Designing a nanobody against a Streptomyces anti-sigma factor antagonist

The target is an anti-sigma factor antagonist from an unclassified Streptomyces, and the sequence used may be just one domain of the protein. The site lies along its N-terminal strand and a neighbouring, alanine-rich helix. The binder is a 123-residue nanobody, numbered sequentially along its chain rather than by an antibody scheme. Each effect described here is judged from a predicted complex, so structures and outcomes alike are computed, not measured.

Target sequence: MDITTTAGPGPGHAVMKLAGELDISTVGDIRAALAAAVTAYRQVVIDLGDLSFCDCSGIGALVAAKNSAARRGTHLTVRNIPDHLARLLHITGTPLPATPGTSLTIGGAAHHFPQGTAA

Starting nanobody: QVQLQESGGGLVQAGGSLRLSCAASGRTSSIIQIGWFRQAPGKEREFVTAIGWKIRYRNYADSVKGRFTISRDNAKNTAYLQMNSLKPEDTAVYYCAGNTSGLSPFEEDFDYWGQGTQVTVSS

Predicted structure:
């Protein structure tokens, strides 16, 4: 698992790219990096384009980051969701935030996105 | 308890390259990340890049993205900053810094600092 953050474009903005496998063996490092980004920046984009695998522990980390961002007033969004993760999110009823979300469920049935997105 | 020593600074023409090294000694097991900061004449010190010491984590300032690459060699307790496509605005004293508390781009969270190495990019 490789985690690369780039500050910008613009002040308080960062893009965090996650490459490789997001699972129980890597989730601790991912949680630490997400917490740091949410603390340091006002807007965080998580790029999942090179994510080769994600399980429920990985979804939990992303949801925790979203909840932490909401508490701090940080705008957190996700882009380039790979097909395998999209299928897992559908099965678990867990929407990933494309905008500042007000609802997100782990292991539940709630499925909520703001209106039609072009991710 | 951690000592950091920079090397590799110097004078280079615009468009050129330099590689800086940051050798860590002492209680290096306490390091969470190594960062590079720079201070140009008349400017405040600014974050350039950082690397996780034990995890595969990198952070780049937007102004250096795509031109600078940070790496590390665990066997030598050394972090490296490869600077390519250098510009006159990259002229600064470059500082290596160690953070033992967590991951952060903010200089106030870095506990240990090297003495700095001058990088001068001529036009």

In the starting model, the binder's CDR2 and the framework just after it run alongside the target's strand. Binder residues Arg56, Arg58, Tyr60 and Asp62 form backbone hydrogen bonds with the stretch from target Ile3 to Ala7, and both arginines form salt bridges with target Asp2. The binder's Ile55, Tyr57 and CDR3 loop lean on the helix. Each candidate is compared with the working design, the best one up to that point, and every swap is in the binder.

1. What does Q33L do in CDR1? It is expected to hurt badly. Gln33 has no lasting contact with the target, yet with leucine there the model cannot place the binder with confidence. No lost contact explains the result, and the starting nanobody remains the working design.

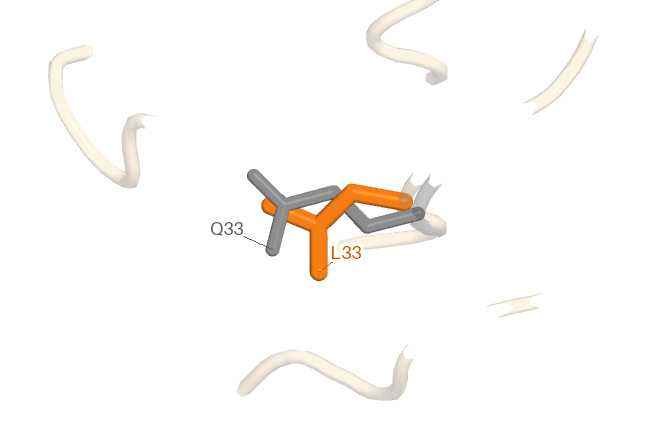
The Q33L swap laid onto the earlier design's pose, with the old side chain gray and the new one orange; target residues, blue in these close-ups, are too distant to be drawn here. Here and below, any dashes link polar atoms that lie close in one sampled model; only those that persist from model to model count as bonds in the text.

2. How does L103V fare in CDR3? A large loss is expected. Leu103 rests against Ala33 on the target's helix, whereas the valine variant has no reliable docked position. Valine is also hydrophobic, but it is shorter and branches closer to the backbone, so it may not reach the low surface that alanine presents. The swap is dropped.

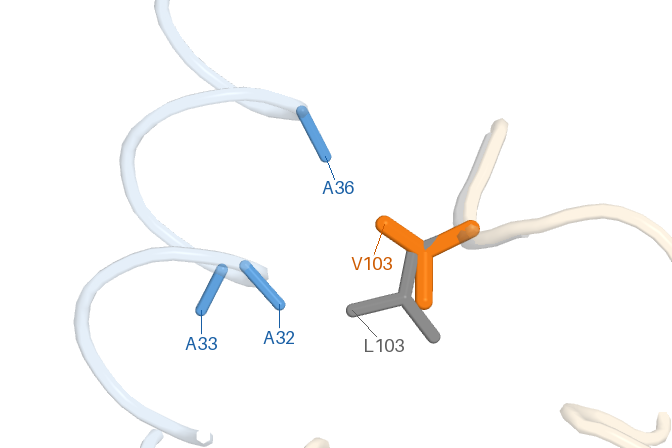
L103V overlaid on the earlier pose, beside target Ala32, Ala33 and Ala36.

3. What about S101K, also in CDR3? This swap is expected to help. Neither serine nor the longer, positively charged lysine touches the target consistently, so the contacts offer no reason. An effect on loop shape or overall charge is possible. Lys101 joins the working design.

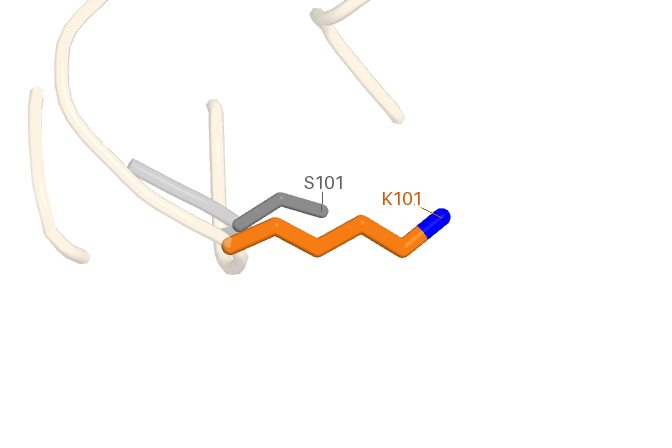
The S101K swap, with no target residue near enough to show.

4. What happens when I32T in CDR1 is paired with N99Q in CDR3? Together they are expected to help. One puts a small polar side chain in place of a hydrophobic one, and the other lengthens an amide. Neither position has a steady target contact before or after, so the gain is probably indirect and cannot be assigned to either swap. Both are carried forward.

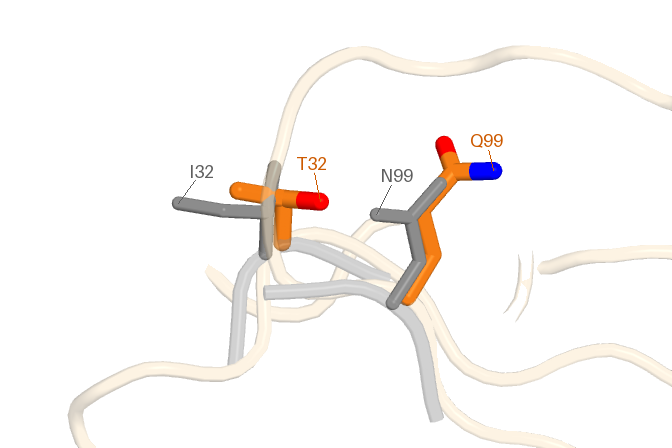
I32T and N99Q, with no target residue within drawing distance.

5. And I31L together with Q33L, both in CDR1? The pair is expected to help, and both swaps enter the working design. Old and new side chains alike make no persistent contact with the target, leaving the gain unexplained. Q33L alone was strongly unfavorable in the starting nanobody, but it now sits alongside Leu31, Thr32, Gln99 and Lys101. Its effect may depend on those surroundings, though this candidate cannot show which of them matters.

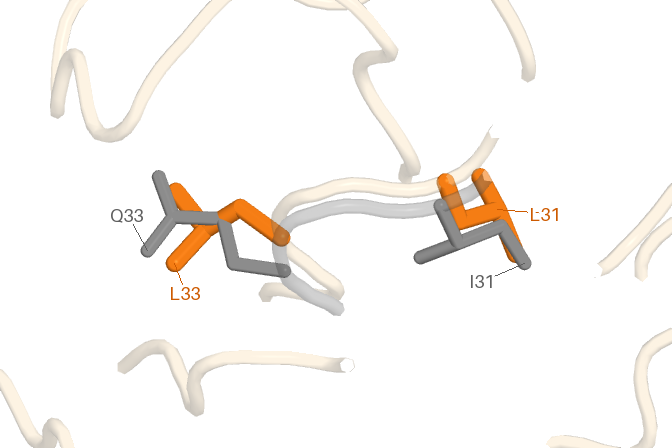
I31L and Q33L, with no target residue close enough to appear.

6. Where does F110Y in CDR3 lead? It is expected to make little difference. Tyrosine keeps the aromatic ring and adds a hydroxyl, and neither residue engages the target steadily, which fits a neutral result. The working design keeps Phe110.

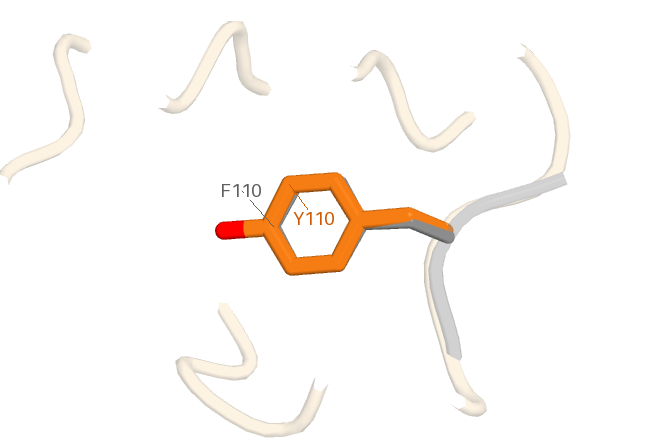
The F110Y swap, with no target residue nearby to draw.

7. What comes of combining N59S in CDR2 with P105V in CDR3? They are expected to hurt severely. Binder Asn59 lies against target Thr5 and hydrogen-bonds to target Tyr41, while binder Pro105 rests on target Ala40. With both replaced, the model finds no convincing arrangement of the complex. Serine may be too short to reach Tyr41, and losing proline may loosen CDR3, but the effects cannot be separated. Neither swap is kept.

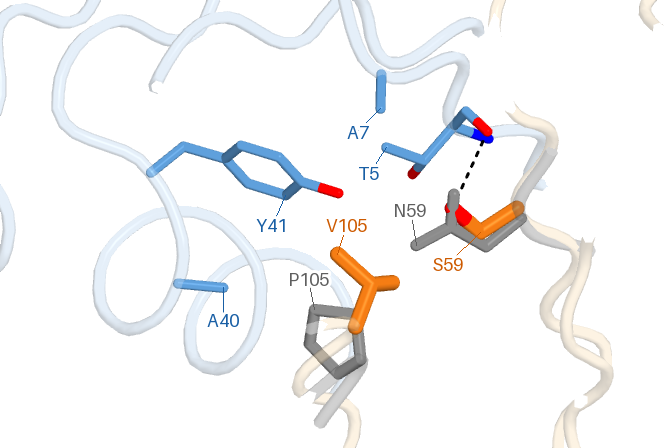
N59S and P105V near target Thr5, Ala7, Ala40 and Tyr41.

8. How do T100V and F110Y do together in CDR3? The expected effect is roughly nil. Valine resembles threonine in shape but lacks its hydroxyl, and neither position holds a target contact in either version. As F110Y alone was also neutral, T100V appears to matter little. The working design stays as it is.

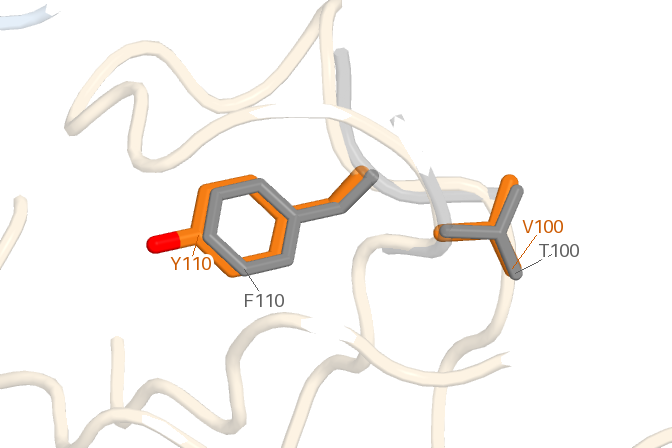
T100V and F110Y, with no target residue in drawing range.

9. What is the effect of N59Q in CDR2? It is expected to hurt a great deal. Glutamine still lies against target Thr5, but the hydrogen bond to Tyr41 disappears, suggesting that the extra methylene puts the amide out of position. Other contacts shift too, as binder Lys65 loses its hydrogen bond to target Thr6. Binder Tyr57 gains contact with Thr5, and binder Arg58 recovers a salt bridge to Asp2 that the working design lacks, but these do not make up the loss. Asn59 stays.

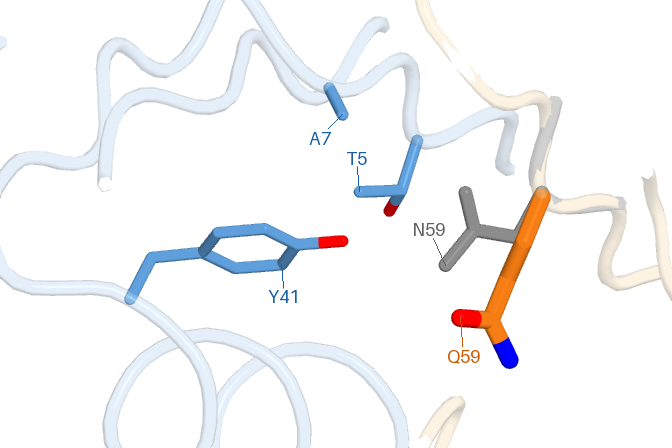
N59Q beside target Thr5, Ala7 and Tyr41.

10. How does the design respond to L103W in CDR3? A steep decline is expected. In the working design, Leu103 fits against both Ala32 and Ala33 of the target, and with tryptophan the binder's placement becomes uncertain. The large ring may be too bulky for this spot. Since the smaller valine also fared poorly, shape seems to matter as well as hydrophobicity, and leucine is retained.

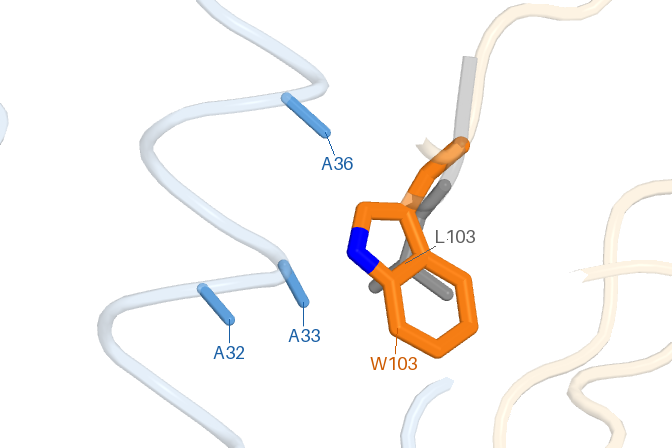
L103W next to target Ala32, Ala33 and Ala36.

11. What follows from N59A in CDR2? It is expected to hurt, though less than glutamine. Alanine only grazes target Thr5 and has no side-chain group to hydrogen-bond with Tyr41. Both single replacements lose that bond, which suggests that asparagine supplies the needed polarity at the needed length. The swap is set aside.

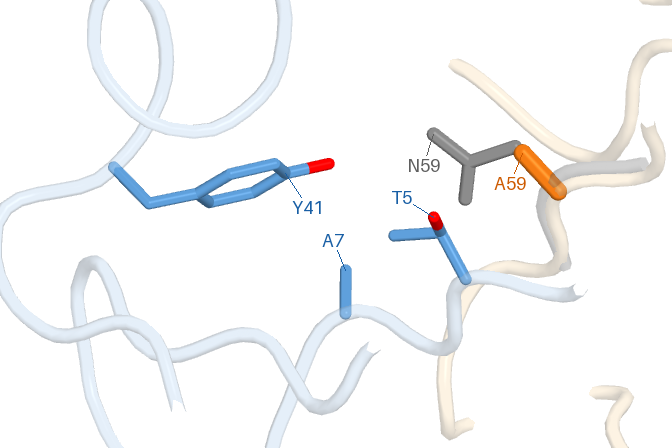
N59A with target Thr5, Ala7 and Tyr41.

12. What if CDR3 takes both L103R and F106T? The pair is expected to hurt heavily. Leu103 covers target Ala32 and Ala33, and Phe106 covers Ala40, but the variant has no dependable docked position. Alanine methyl groups offer nothing to a charge or a hydroxyl, so either swap could be responsible. Both are discarded.

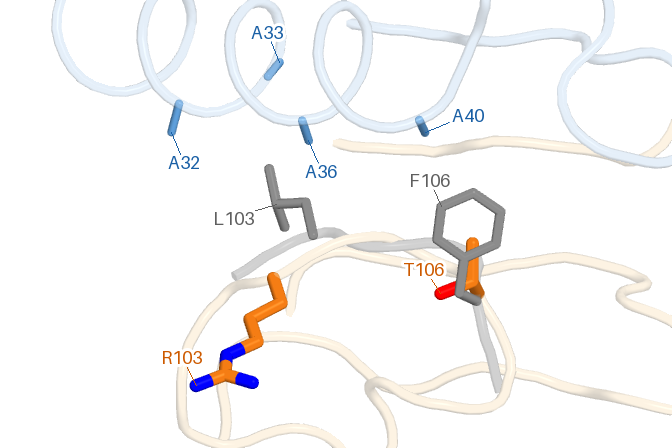
L103R and F106T laid onto the earlier pose, with target Ala32, Ala33, Ala36 and Ala40.

13. How do R56W and R58I play out in CDR2? Substantial harm is expected. Arg56 forms a salt bridge with target Asp2 and a backbone hydrogen bond with Ile3, while the backbone of Arg58 bonds to Ile3 and Thr5. With the hydrophobic replacements, the model no longer settles on a complex. Removing positive charge beside Asp2 is a plausible cause, though neither swap is tested alone. Both arginines remain.

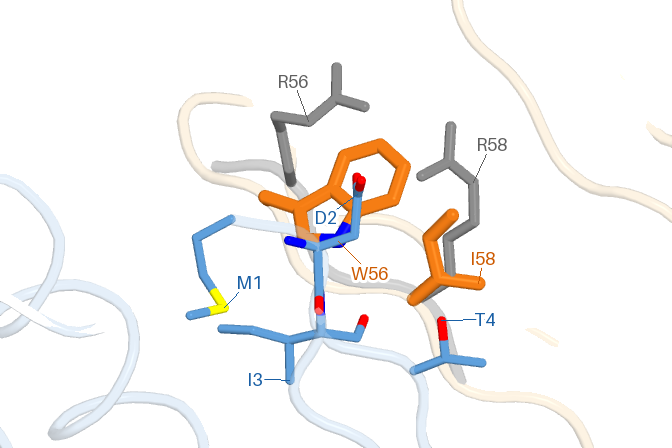
R56W and R58I overlaid on the earlier pose, near target Met1, Asp2, Ile3 and Thr4.

14. What does L103R do by itself in CDR3? It is expected to hurt sharply. Leucine's fit against target Ala32 and Ala33 gives way to a complex that cannot be modelled confidently, perhaps because a long, charged side chain suits this nonpolar patch poorly. This swap is enough to account for the result of candidate 12, so the effect of F106T remains unknown. Leu103 is kept.

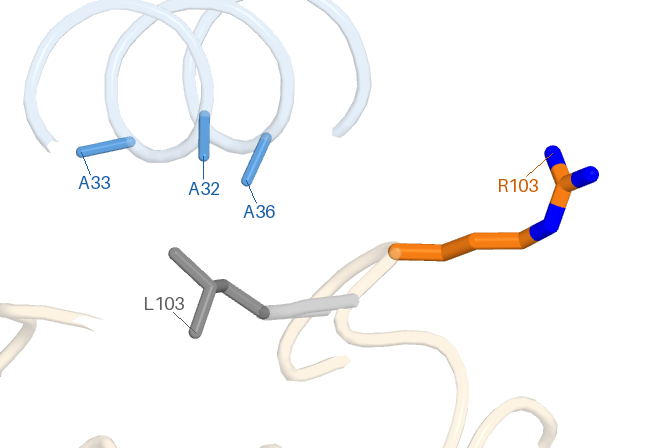
L103R placed on the earlier pose, beside target Ala32, Ala33 and Ala36.

15. What about R56S with Y57F in CDR2? These are expected to hurt considerably, although most of their contacts survive. Ser56 still touches target Asp2 and keeps the backbone bond to Ile3, but an ordinary hydrogen bond replaces the salt bridge. Phe57 sits against target Ile3 and Ala33 as tyrosine did. The lost charge pairing is the visible change and a likely cause, but the missing tyrosine hydroxyl may contribute. Neither swap is adopted.

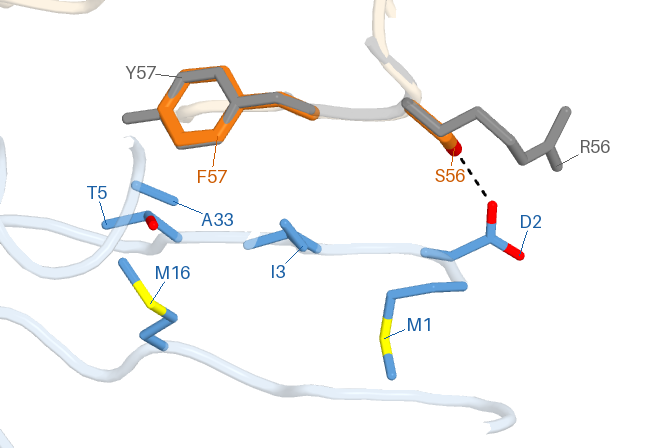
R56S and Y57F among target Met1, Asp2, Ile3, Thr5, Met16 and Ala33.

The best design overall is candidate 5, which carries I31L, I32T, Q33L, N99Q and S101K. It is expected to be far better than the starting nanobody, and its interface is modelled with confidence, although none of the swapped residues contacts the target steadily.

Final nanobody: QVQLQESGGGLVQAGGSLRLSCAASGRTSSLTLIGWFRQAPGKEREFVTAIGWKIRYRNYADSVKGRFTISRDNAKNTAYLQMNSLKPEDTAVYYCAGQTKGLSPFEEDFDYWGQGTQVTVSS

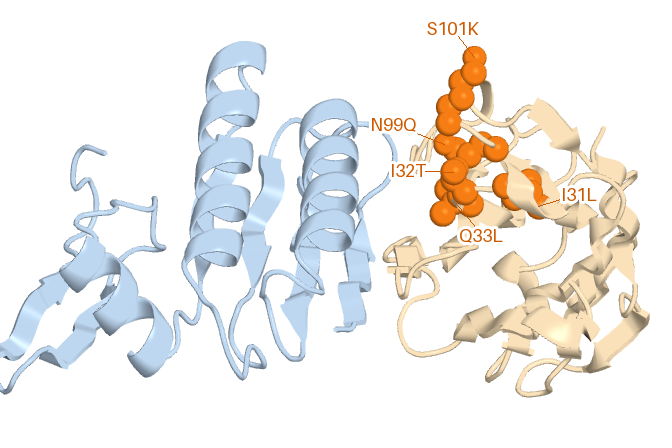
The whole final complex, with the target pale blue, the binder pale orange and the side chains that differ from the start as orange spheres.

For this target, the predictions favor a binder that pairs its backbone with the N-terminal strand through Arg56, Arg58, Tyr60 and Asp62, with Lys65 hydrogen-bonding to target Thr6. They favor a positive side chain at binder position 56 facing target Asp2, on the evidence of paired swaps only, and asparagine at 59 to reach target Tyr41. An aromatic ring at 57 spans strand and helix in the model, while Ile55 rests on target Asp29. The helix's alanines appear to want well-fitted nonpolar partners: Leu103 on Ala32 and Ala33, and Pro105 and Phe106 on Ala40, with the clearest evidence for Leu103.

The predictions argue against shorter, bulkier or charged residues at 103, against lengthening or trimming Asn59, and against removing the charge beside Asp2. They favor leaving these contacts intact and varying CDR1 and CDR3 positions that do not touch the target, checking each swap in the sequence that will carry it.